A phenylalanine stands at the end of a helix on the mitochondrial ATP synthase peripheral stalk subunit OSCP, its aromatic ring open to whatever docks there. Around it lie a few greasy neighbors and, close by, several lysines. The binder was an antibody Fv, with heavy chain VH and light chain VL. Every structure described here, and every gain, loss or tie in binding, was computed, and none was measured. Residues are numbered sequentially along each chain as shown, not by an antibody scheme.

Target, OSCP: MMSVHRGEVPCTVTTASPLEGATLSELKTVLKSFLSQGQVLKLEAKTDPSIMGGMIVRIGEKYVDMSVKTKIQKLGRAMRETL

Starting design: VH: QVQLPESGPRLVKPSETLSLTCSVSGEKLLRLLTYITWIRQHPGKGLEWIGNINYNGGTYYSPSLKTRLTISIDTSKNQFYLRLNSATAADTAVYYCARGYSLPIEGEALESSLRVWGQGTTVTVSS VL: DIVMTQSPLSLPVTPGEPASISCRSSQSLLDIYGINVLDWYLQKPGQSPQLLIYLASNRASGVPDRFSGSGSGTYFTLKISRVEAEDVGVYYCMQHFQLPYTFGQGTKVEIK

Co-folded model of the target and the binder:
């Protein structure tokens, strides 16, 4: 999963609104499920209202954008190309 | 927090369509990471993977069922559906939905193990 | 398709004794990141399956430490250091390395 990084896996989760403690705890559990035995998740939660909703996840060197902002941008681009 | 389909045991006549629903609850942001897998178990037999779907609607089907199988999602209801057309007695089984997590990294999605299983729905195909 | 073969298919045990179940895959389950994409599930009598071990060797939340998984590539082992009465049921290995995902035939563990 995360090659060569044996101890700590840095992770940043950005949401449009602050994460509540219970949600953050569940998210940690989910993200840990992708890690190898012996790796420790170092999670930092960030808030950025400009993404409008959803979340952006950076885990190790990898990046996943599941924000509403990006979804709208991709949909708008696809609709213009079809029309 | 996977929920079973709405009704108990289901009787389906041969050639009819088998339809099941799996409801997923939980925090809204965590649902973005959901993938649902459908598994069935024939009477007295082992587990058979039949297909899966992620929250974006990406689907994969077992080759043996692909021509008859449709798996879909309604994100407004957080419900996942299985439809198996042209049912035969060989489709008699307990059907499970199971929840894992998917992190859709571009080029290579990460899919976790099946951490939560529904209770299963018994489907009998008989005239 | 990757074929998963379990041995034994039936395993009668005495409580307090160790138990071992093997699972062989027809292809290596080791991905490019060095992760074996192999899970173990337990289906207790009358219940849905539940995850025991993920990615060959990691115990799922709430799983007692008497359960351990090991192996790499094409050969994997689930061990129970001291079997308890509650451990009866059918154990399945499953690969999610390559579609279609496949299960082993199951190993039925029951008390002698």
């Amino acid at each position: 999963m995360m090659s060569v990084h044996r101890g700590e896996v840095p992770c940043t989760v950005t949401t449009a609104s602050p994460l509540e403690g219970a949600t953050l705890s569940e998210l940690k559990t989910v993200l840990k499920s992708f890690l190898s035995q012996g790796q420790v998740l170092k999670l930092e939660a960030k808030t950025d209202p400009s993404i409008m909703g959803g979340m952006i996840v950076r885990i190790g060197e990898k990046y996943v954008d599941m924000s509403v902002k990006t979804k709208i941008q991709k949909l708008g681009r696809a609709m213009r190309e079809t029309l | 927090q996977v929920q079973l389909p709405e009704s108990g045991p289901r009787l389906v006549k041969p050639s009819e369509t088998l339809s099941l629903t799996c409801s997923v609850s939980g925090e809204k942001l965590l649902r973005l990471l959901t993938y649902i897998t459908w598994i069935r178990q024939h009477p007295g037999k082992g587990l058979e993977w039949i297909g899966n779907i992620n929250y974006n609607g990406g689907t994969y089907y077992s080759p043996s069922l692909k021509t008859r199988l449709t798996i879909s999602i309604d994100t407004s209801k957080n419900q996942f559906y299985l439809r198996l057309n042209s049912a035969t007695a060989a489709d008699t089984a307990v059907y499970y939905c199971a929840r894992g997590y998917s992190l859709p990294i571009e080029g290579e999605a990460l899919e976790s193990s099946l951490r939560v299983w529904g209770q299963g729905t018994t489907v009998t195909v008989s005239s | 398709d990757i074929v998963m073969t379990q041995s034994p298919l039936s395993l009668p045990v005495t409580p307090g004794e160790p138990a071992s179940i093997s699972c062989r895959s027809s292809q290596s389950l080791l991905d490019i990141y060095g992760i074996n994409v192999l899970d173990w599930y337990l289906q207790k009598p009358g219940q849905s399956p539940q995850l025991l071990i993920y990615l060959a060797s990691n115990r799922a939340s709430g799983v007692p430490d008497r359960f351990s998984g090991s192996g790499s590539g094409t050969y994997f082992t689930l061990k129970i250091s001291r079997v308890e009465a509650e451990d009866v049921g059918v154990y399945y290995c499953m690969q999610h390395f390559q579609l279609p995902y496949t299960f082993g035939q199951g190993t039925k563990v029951e008390i002698k």

The phenylalanine is OSCP F34. In the starting design VH Y101, L103, L110 and S112, all in CDR-H3, were modelled against it. VH L29, L30, L32 and L33 in CDR-H1 covered OSCP E26, L27, G54, M55 and M66, while VL reached K62, S36 and Q37.

The first mutant carried two neighboring CDR-H3 substitutions, VH S102->P and L103->I. Together they were predicted to render the binder less potent at binding the target, so the starting design stayed in place. L103 had packed against OSCP F34, and S102 had lain near the same ring. The mutant's placement could not be modelled with confidence, so its new contacts are unknown. Isoleucine is as greasy as leucine, so lost hydrophobicity is an unlikely cause, but the pair cannot be separated.

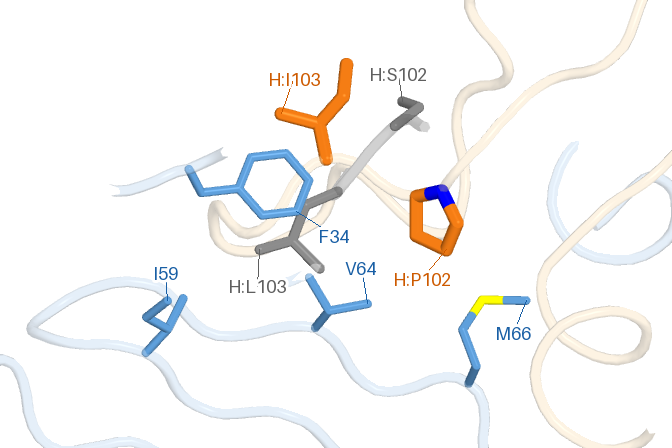
VH S102->P and L103->I near OSCP F34, I59, V64 and M66, with old side chains in gray, new ones in orange and target residues in blue. Throughout, dashed lines are the polar contacts of just the one model drawn; the text counts only contacts that most of the models share.

Next came VH L33->R in CDR-H1. Judged against the best design so far, this substitution was predicted to confer diminished binding to the target, and it was dropped. L33 had rested on OSCP M55 and M66, two greasy methionines. Arginine's charge probably suited that surface poorly, though no reliable pose was available to show where it went.

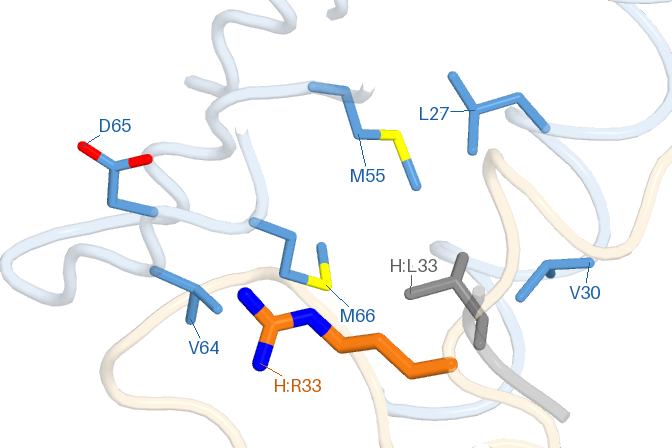
VH L33->R laid onto the earlier design's pose, with OSCP L27, V30, M55, V64, D65 and M66.

The next mutant held VH K28->Y, also in CDR-H1. The substitution was predicted to improve binding, and it was carried forward. K28 had made no lasting contact with the target. Y28 came only lightly against OSCP G54, while its neighbor VH L29 added packing on M55. Exchanging a charged side chain for an aromatic one may have suited this largely uncharged spot better, but the new contact is slender evidence.

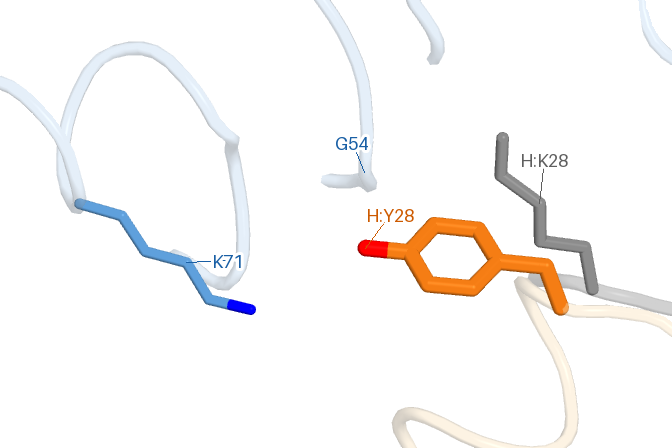
VH K28->Y, with OSCP G54 and K71.

VH L33->Y and Y101->V were then tried together. Of the two, the best design so far and this double mutant, the better predicted binder of the target was the best design so far, by a large margin. L33 had covered OSCP M55 and M66, and Y101 had covered V30 and F34. Neither new side chain could be placed with confidence. Valine offers much less surface than tyrosine, which may have cost contact at F34, but the two substitutions' shares of the loss cannot be told apart.

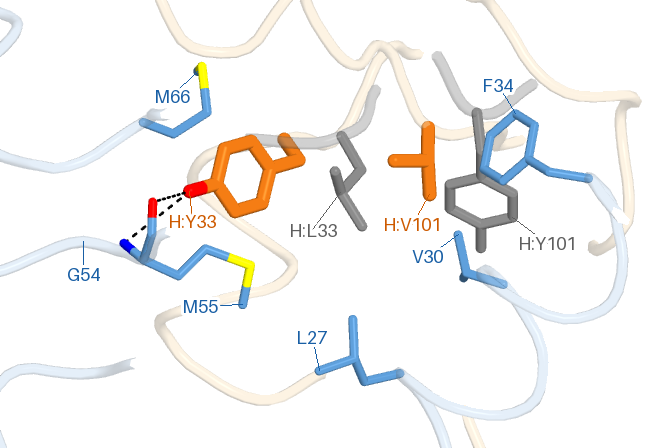
VH L33->Y and Y101->V, with OSCP L27, V30, F34, G54, M55 and M66.

VH Y101->F tested the same CDR-H3 position alone. It was predicted to render the binder neither more nor less potent at binding the target, and the best design so far was kept. F101 still packed on OSCP V30 and F34, although VH L32 lost its contact with M66. The two side chains differ only by a hydroxyl, so that group appears dispensable here.

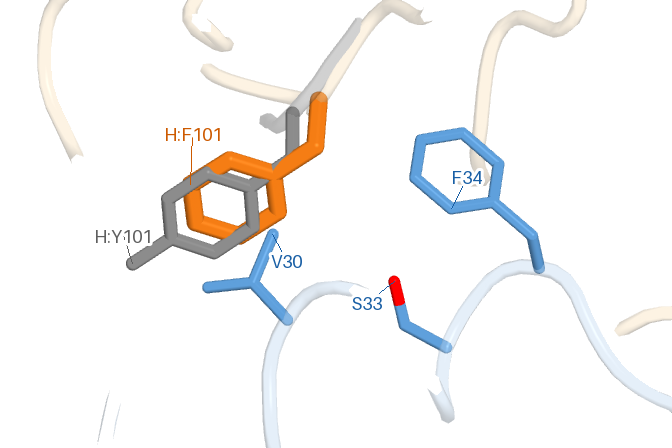
VH Y101->F, with OSCP V30, S33 and F34.

The next mutant carried VH Y35->A, at a CDR-H1 position that did not touch the target. Judged against the best design so far, the substitution was predicted to confer greatly improved binding to the target, and it was carried forward. A35 made no steady target contact either. Several contacts elsewhere actually disappeared: VH L103 with OSCP L31, VH S112 with F34, and a hydrogen bond from VL Y33 to K62. The listed contacts therefore do not explain the gain.

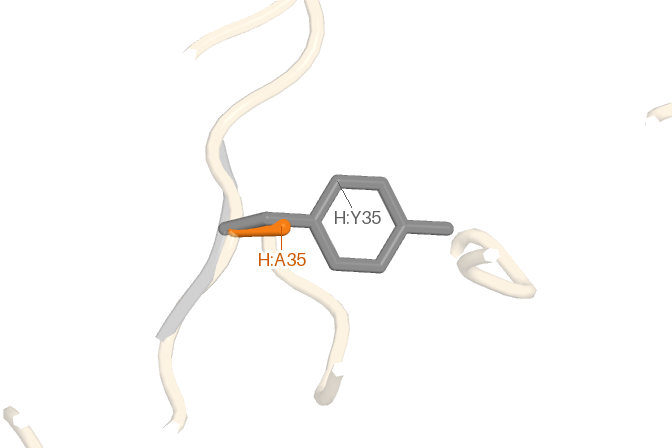
VH Y35->A, with no target residue close enough to be drawn.

VH L30->F and L103->N followed as a pair, one in CDR-H1 and one in CDR-H3. Together they were predicted to weaken binding greatly, and neither was kept. L30 had packed on OSCP E26 and L27, and L103 on F34 and K62. No trustworthy pose emerged for the mutant. Polar asparagine was probably a poor partner for the F34 ring, yet the larger phenylalanine at position 30 could also have contributed.

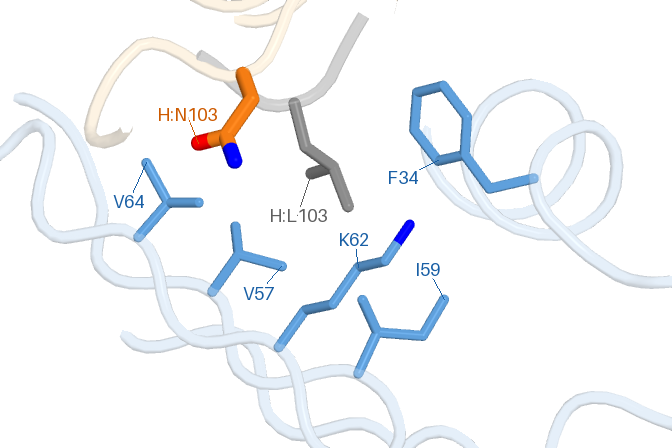
VH L103->N laid onto the earlier design's pose, with OSCP F34, V57, I59, K62 and V64.

VH L29->S changed a single CDR-H1 residue. Of the two, the best design so far and this mutant, the better predicted binder of the target was again the best design so far, by a wide margin. L29 had packed on OSCP G54 and M55. Serine is smaller and more polar, so it likely gave up much of the greasy contact with M55, though its own placement remained uncertain.

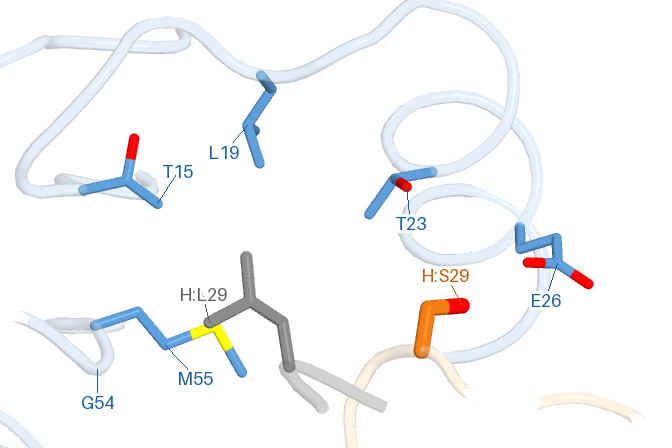
VH L29->S laid onto the earlier design's pose, with OSCP T15, L19, T23, E26, G54 and M55.

The following mutant paired VH L30->I in CDR-H1 with VL I35->K in CDR-L1. The pair was predicted to render the binder more potent at binding the target, and both substitutions were carried forward. I30 kept L30's packing on OSCP E26 and L27. K35 packed on S36, where I35 had only grazed S36 and F34, and VH L33 gained contact with V30. Hydrophobic character was preserved at position 30, but nothing here shows which substitution brought the benefit.

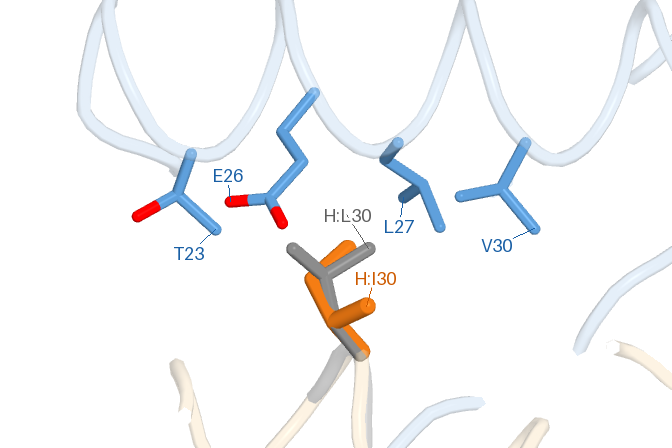
VH L30->I, with OSCP T23, E26, L27 and V30.

VH L110->I and VL N58->K came next, in CDR-H3 and CDR-L2. Judged against the best design so far, the pair was predicted to confer improved binding to the target, and both were carried forward. Position 110 had no steady target contact before or after. N58 had only brushed OSCP Q37, whereas K58 packed on Q37 and hydrogen-bonded to the backbone of K32 and L35. VL Y54 also gained packing on S33. The longer, polar lysine is the more visible candidate for the gain, but the pair was never split.

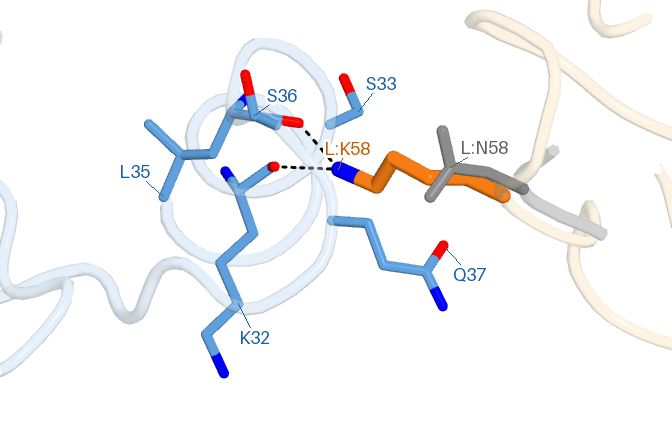
VL N58->K, with OSCP K32, S33, L35, S36 and Q37.

Another double mutant joined VH P104->L in CDR-H3 to VL Y33->L in CDR-L1. The pair was predicted to weaken binding greatly, and the best design so far was retained. P104 had packed on OSCP V64 and M66, and VL Y33 on K62. The new side chains had no reliable placement. Since leucine is itself greasy, loss of hydrophobicity does not readily account for the result, and the two changes remain entangled.

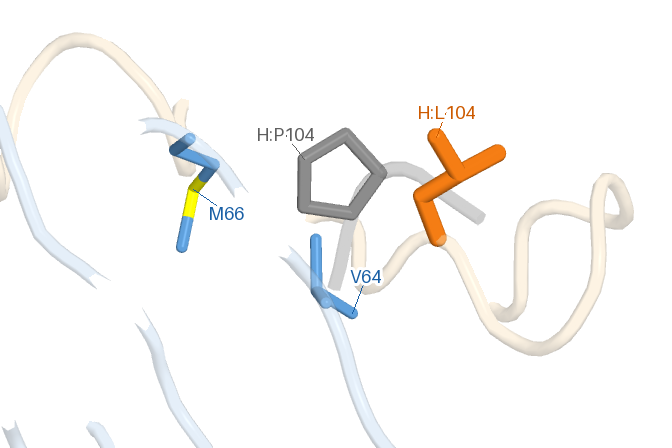
VH P104->L laid onto the earlier design's pose, with OSCP V64 and M66.

VL Y54->D altered a framework residue bordering CDR-L2. Of the two, the best design so far and this mutant, the better predicted binder of the target was the best design so far. Y54 had packed on OSCP S33, and D54 made no steady contact. The smaller, charged aspartate presumably could not replace the surface that tyrosine had offered.

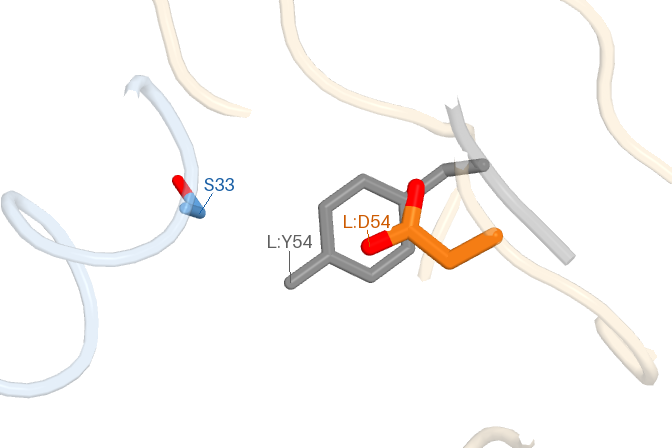
VL Y54->D, with OSCP S33.

VL L55->R lay next door, in CDR-L2. It was predicted to render the binder neither more nor less potent at binding the target, so it was not adopted. L55 had lightly touched OSCP S33 and L35, whereas R55 hydrogen-bonded to the backbone of S33, F34 and L35. In exchange, Y54 lost its packing on S33 and K58 its hydrogen bond to the backbone of K32. New polar contacts may simply have offset the lost ones.

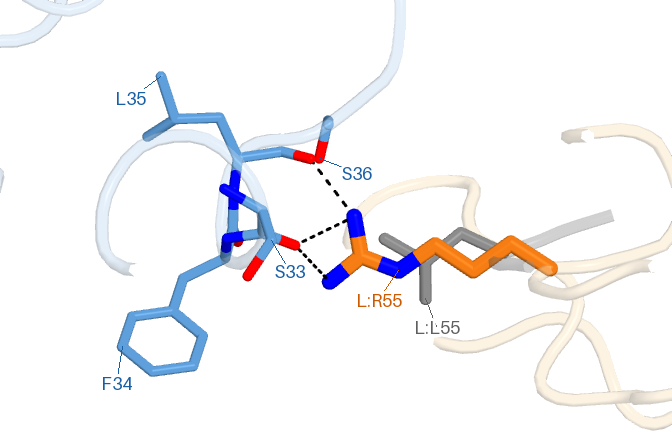
VL L55->R, with OSCP S33, F34, L35 and S36.

VH Y101->P and R115->H, both in CDR-H3, were tested together. Judged against the best design so far, they were predicted to confer no change in binding to the target, and they were set aside. P101 kept packing on OSCP F34 but not V30, and H115 lost a faint touch on S33. VH L103 gained I59, while VH I105 lost V64. Proline is nonpolar, which may have helped it stay tolerable beside F34, although an effect of R115->H could be hidden in the balance.

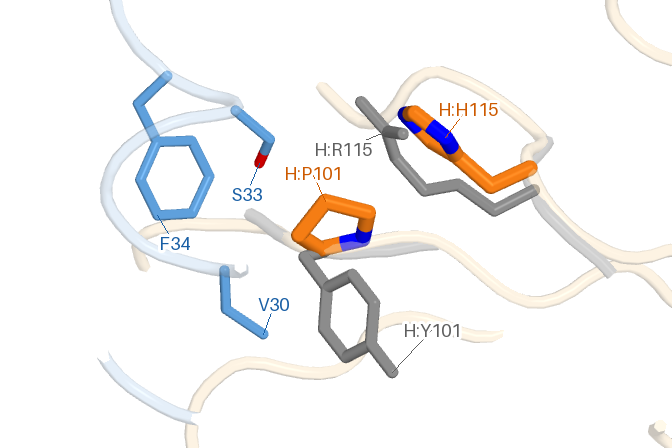
VH Y101->P and R115->H, with OSCP V30, S33 and F34.

VH Y101->E was then combined with VL Y54->V. The pair was predicted to weaken binding greatly, and it was rejected. E101 was still modelled against OSCP V30 and F34, so contact alone did not preserve binding. Glutamate's charge probably sat badly against those greasy residues. Meanwhile V54 lost the packing on S33, so it may share the blame.

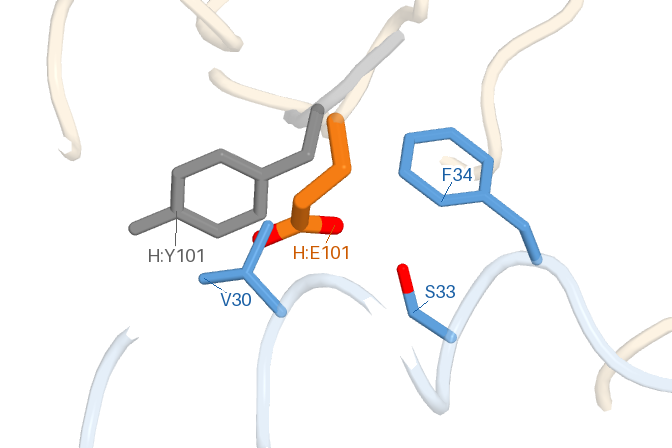
VH Y101->E, with OSCP V30, S33 and F34.

VH P104->M returned to the CDR-H3 proline, this time alone. Of the two, the best design so far and this mutant, the better predicted binder of the target was the best design so far, by a large margin. P104 had packed on OSCP V64 and M66, and M104 held no steady contact. Contacts from VH L103 and VL Y33 to K62, and from VH I105 to V64, vanished as well. Methionine is also hydrophobic, so its different size and shape are likelier culprits than its polarity.

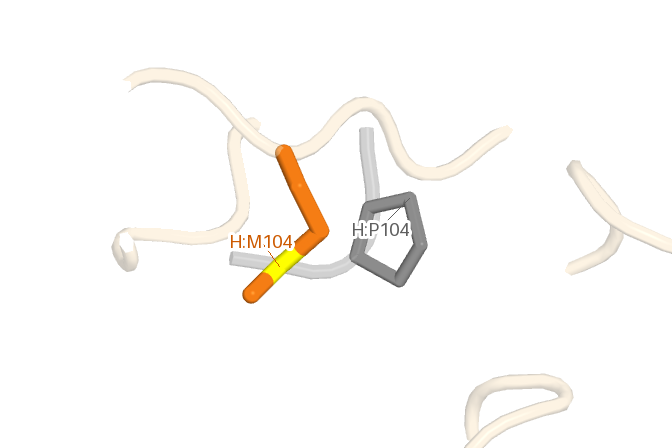
VH P104->M, with the old binder laid onto the new pose and no target residue close enough to be drawn.

The overall best was therefore the mutant that added VH L110->I and VL N58->K to the earlier gains from VH K28->Y, Y35->A and L30->I and VL I35->K. It was predicted to bind far better than the starting design, with a confidently modelled interface.

Final design: VH: QVQLPESGPRLVKPSETLSLTCSVSGEYLIRLLTAITWIRQHPGKGLEWIGNINYNGGTYYSPSLKTRLTISIDTSKNQFYLRLNSATAADTAVYYCARGYSLPIEGEAIESSLRVWGQGTTVTVSS VL: DIVMTQSPLSLPVTPGEPASISCRSSQSLLDIYGKNVLDWYLQKPGQSPQLLIYLASKRASGVPDRFSGSGSGTYFTLKISRVEAEDVGVYYCMQHFQLPYTFGQGTKVEIK

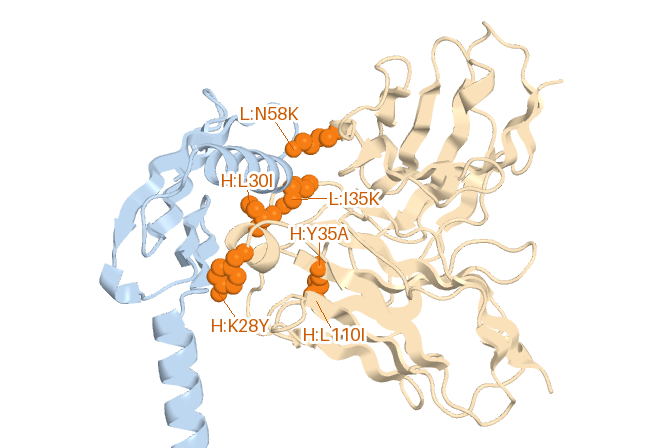
The whole final complex, with OSCP in pale blue, the antibody in pale orange and the side chains that differ from the start as orange spheres.

The predictions favor a binder that covers this OSCP site with a greasy VH surface and adds polar reach from VL. In CDR-H1, positions 29 and 33 favored leucine: serine at 29 and arginine at 33 each lowered predicted binding alone. Position 30 accepted isoleucine within an improved pair. In CDR-H3, P104 looked hard to replace, since methionine alone was costly and leucine failed in a pair. Position 101, facing V30 and F34, tolerated phenylalanine, and proline in a pair, but glutamate and valine appeared only in much weaker pairs. L103 is best left as leucine, though both of its replacements were tested with partners.

On VL, Y54 was favored over aspartate, and K58 offered hydrogen bonds to the target's backbone, with its benefit still unseparated from that of VH I110. VH A35 is a reminder that a residue away from the target can matter greatly in the predictions for reasons the contacts do not show. The main things to avoid are charge against the M55 and M66 surface, probably also against F34, and the assumption that any hydrophobic side chain can stand in for P104. The final model also leaves VL K35 near K62 and VH E27 near E20, like charges that could be examined next, whereas VH E106 forms a salt bridge with K74 that seems worth keeping.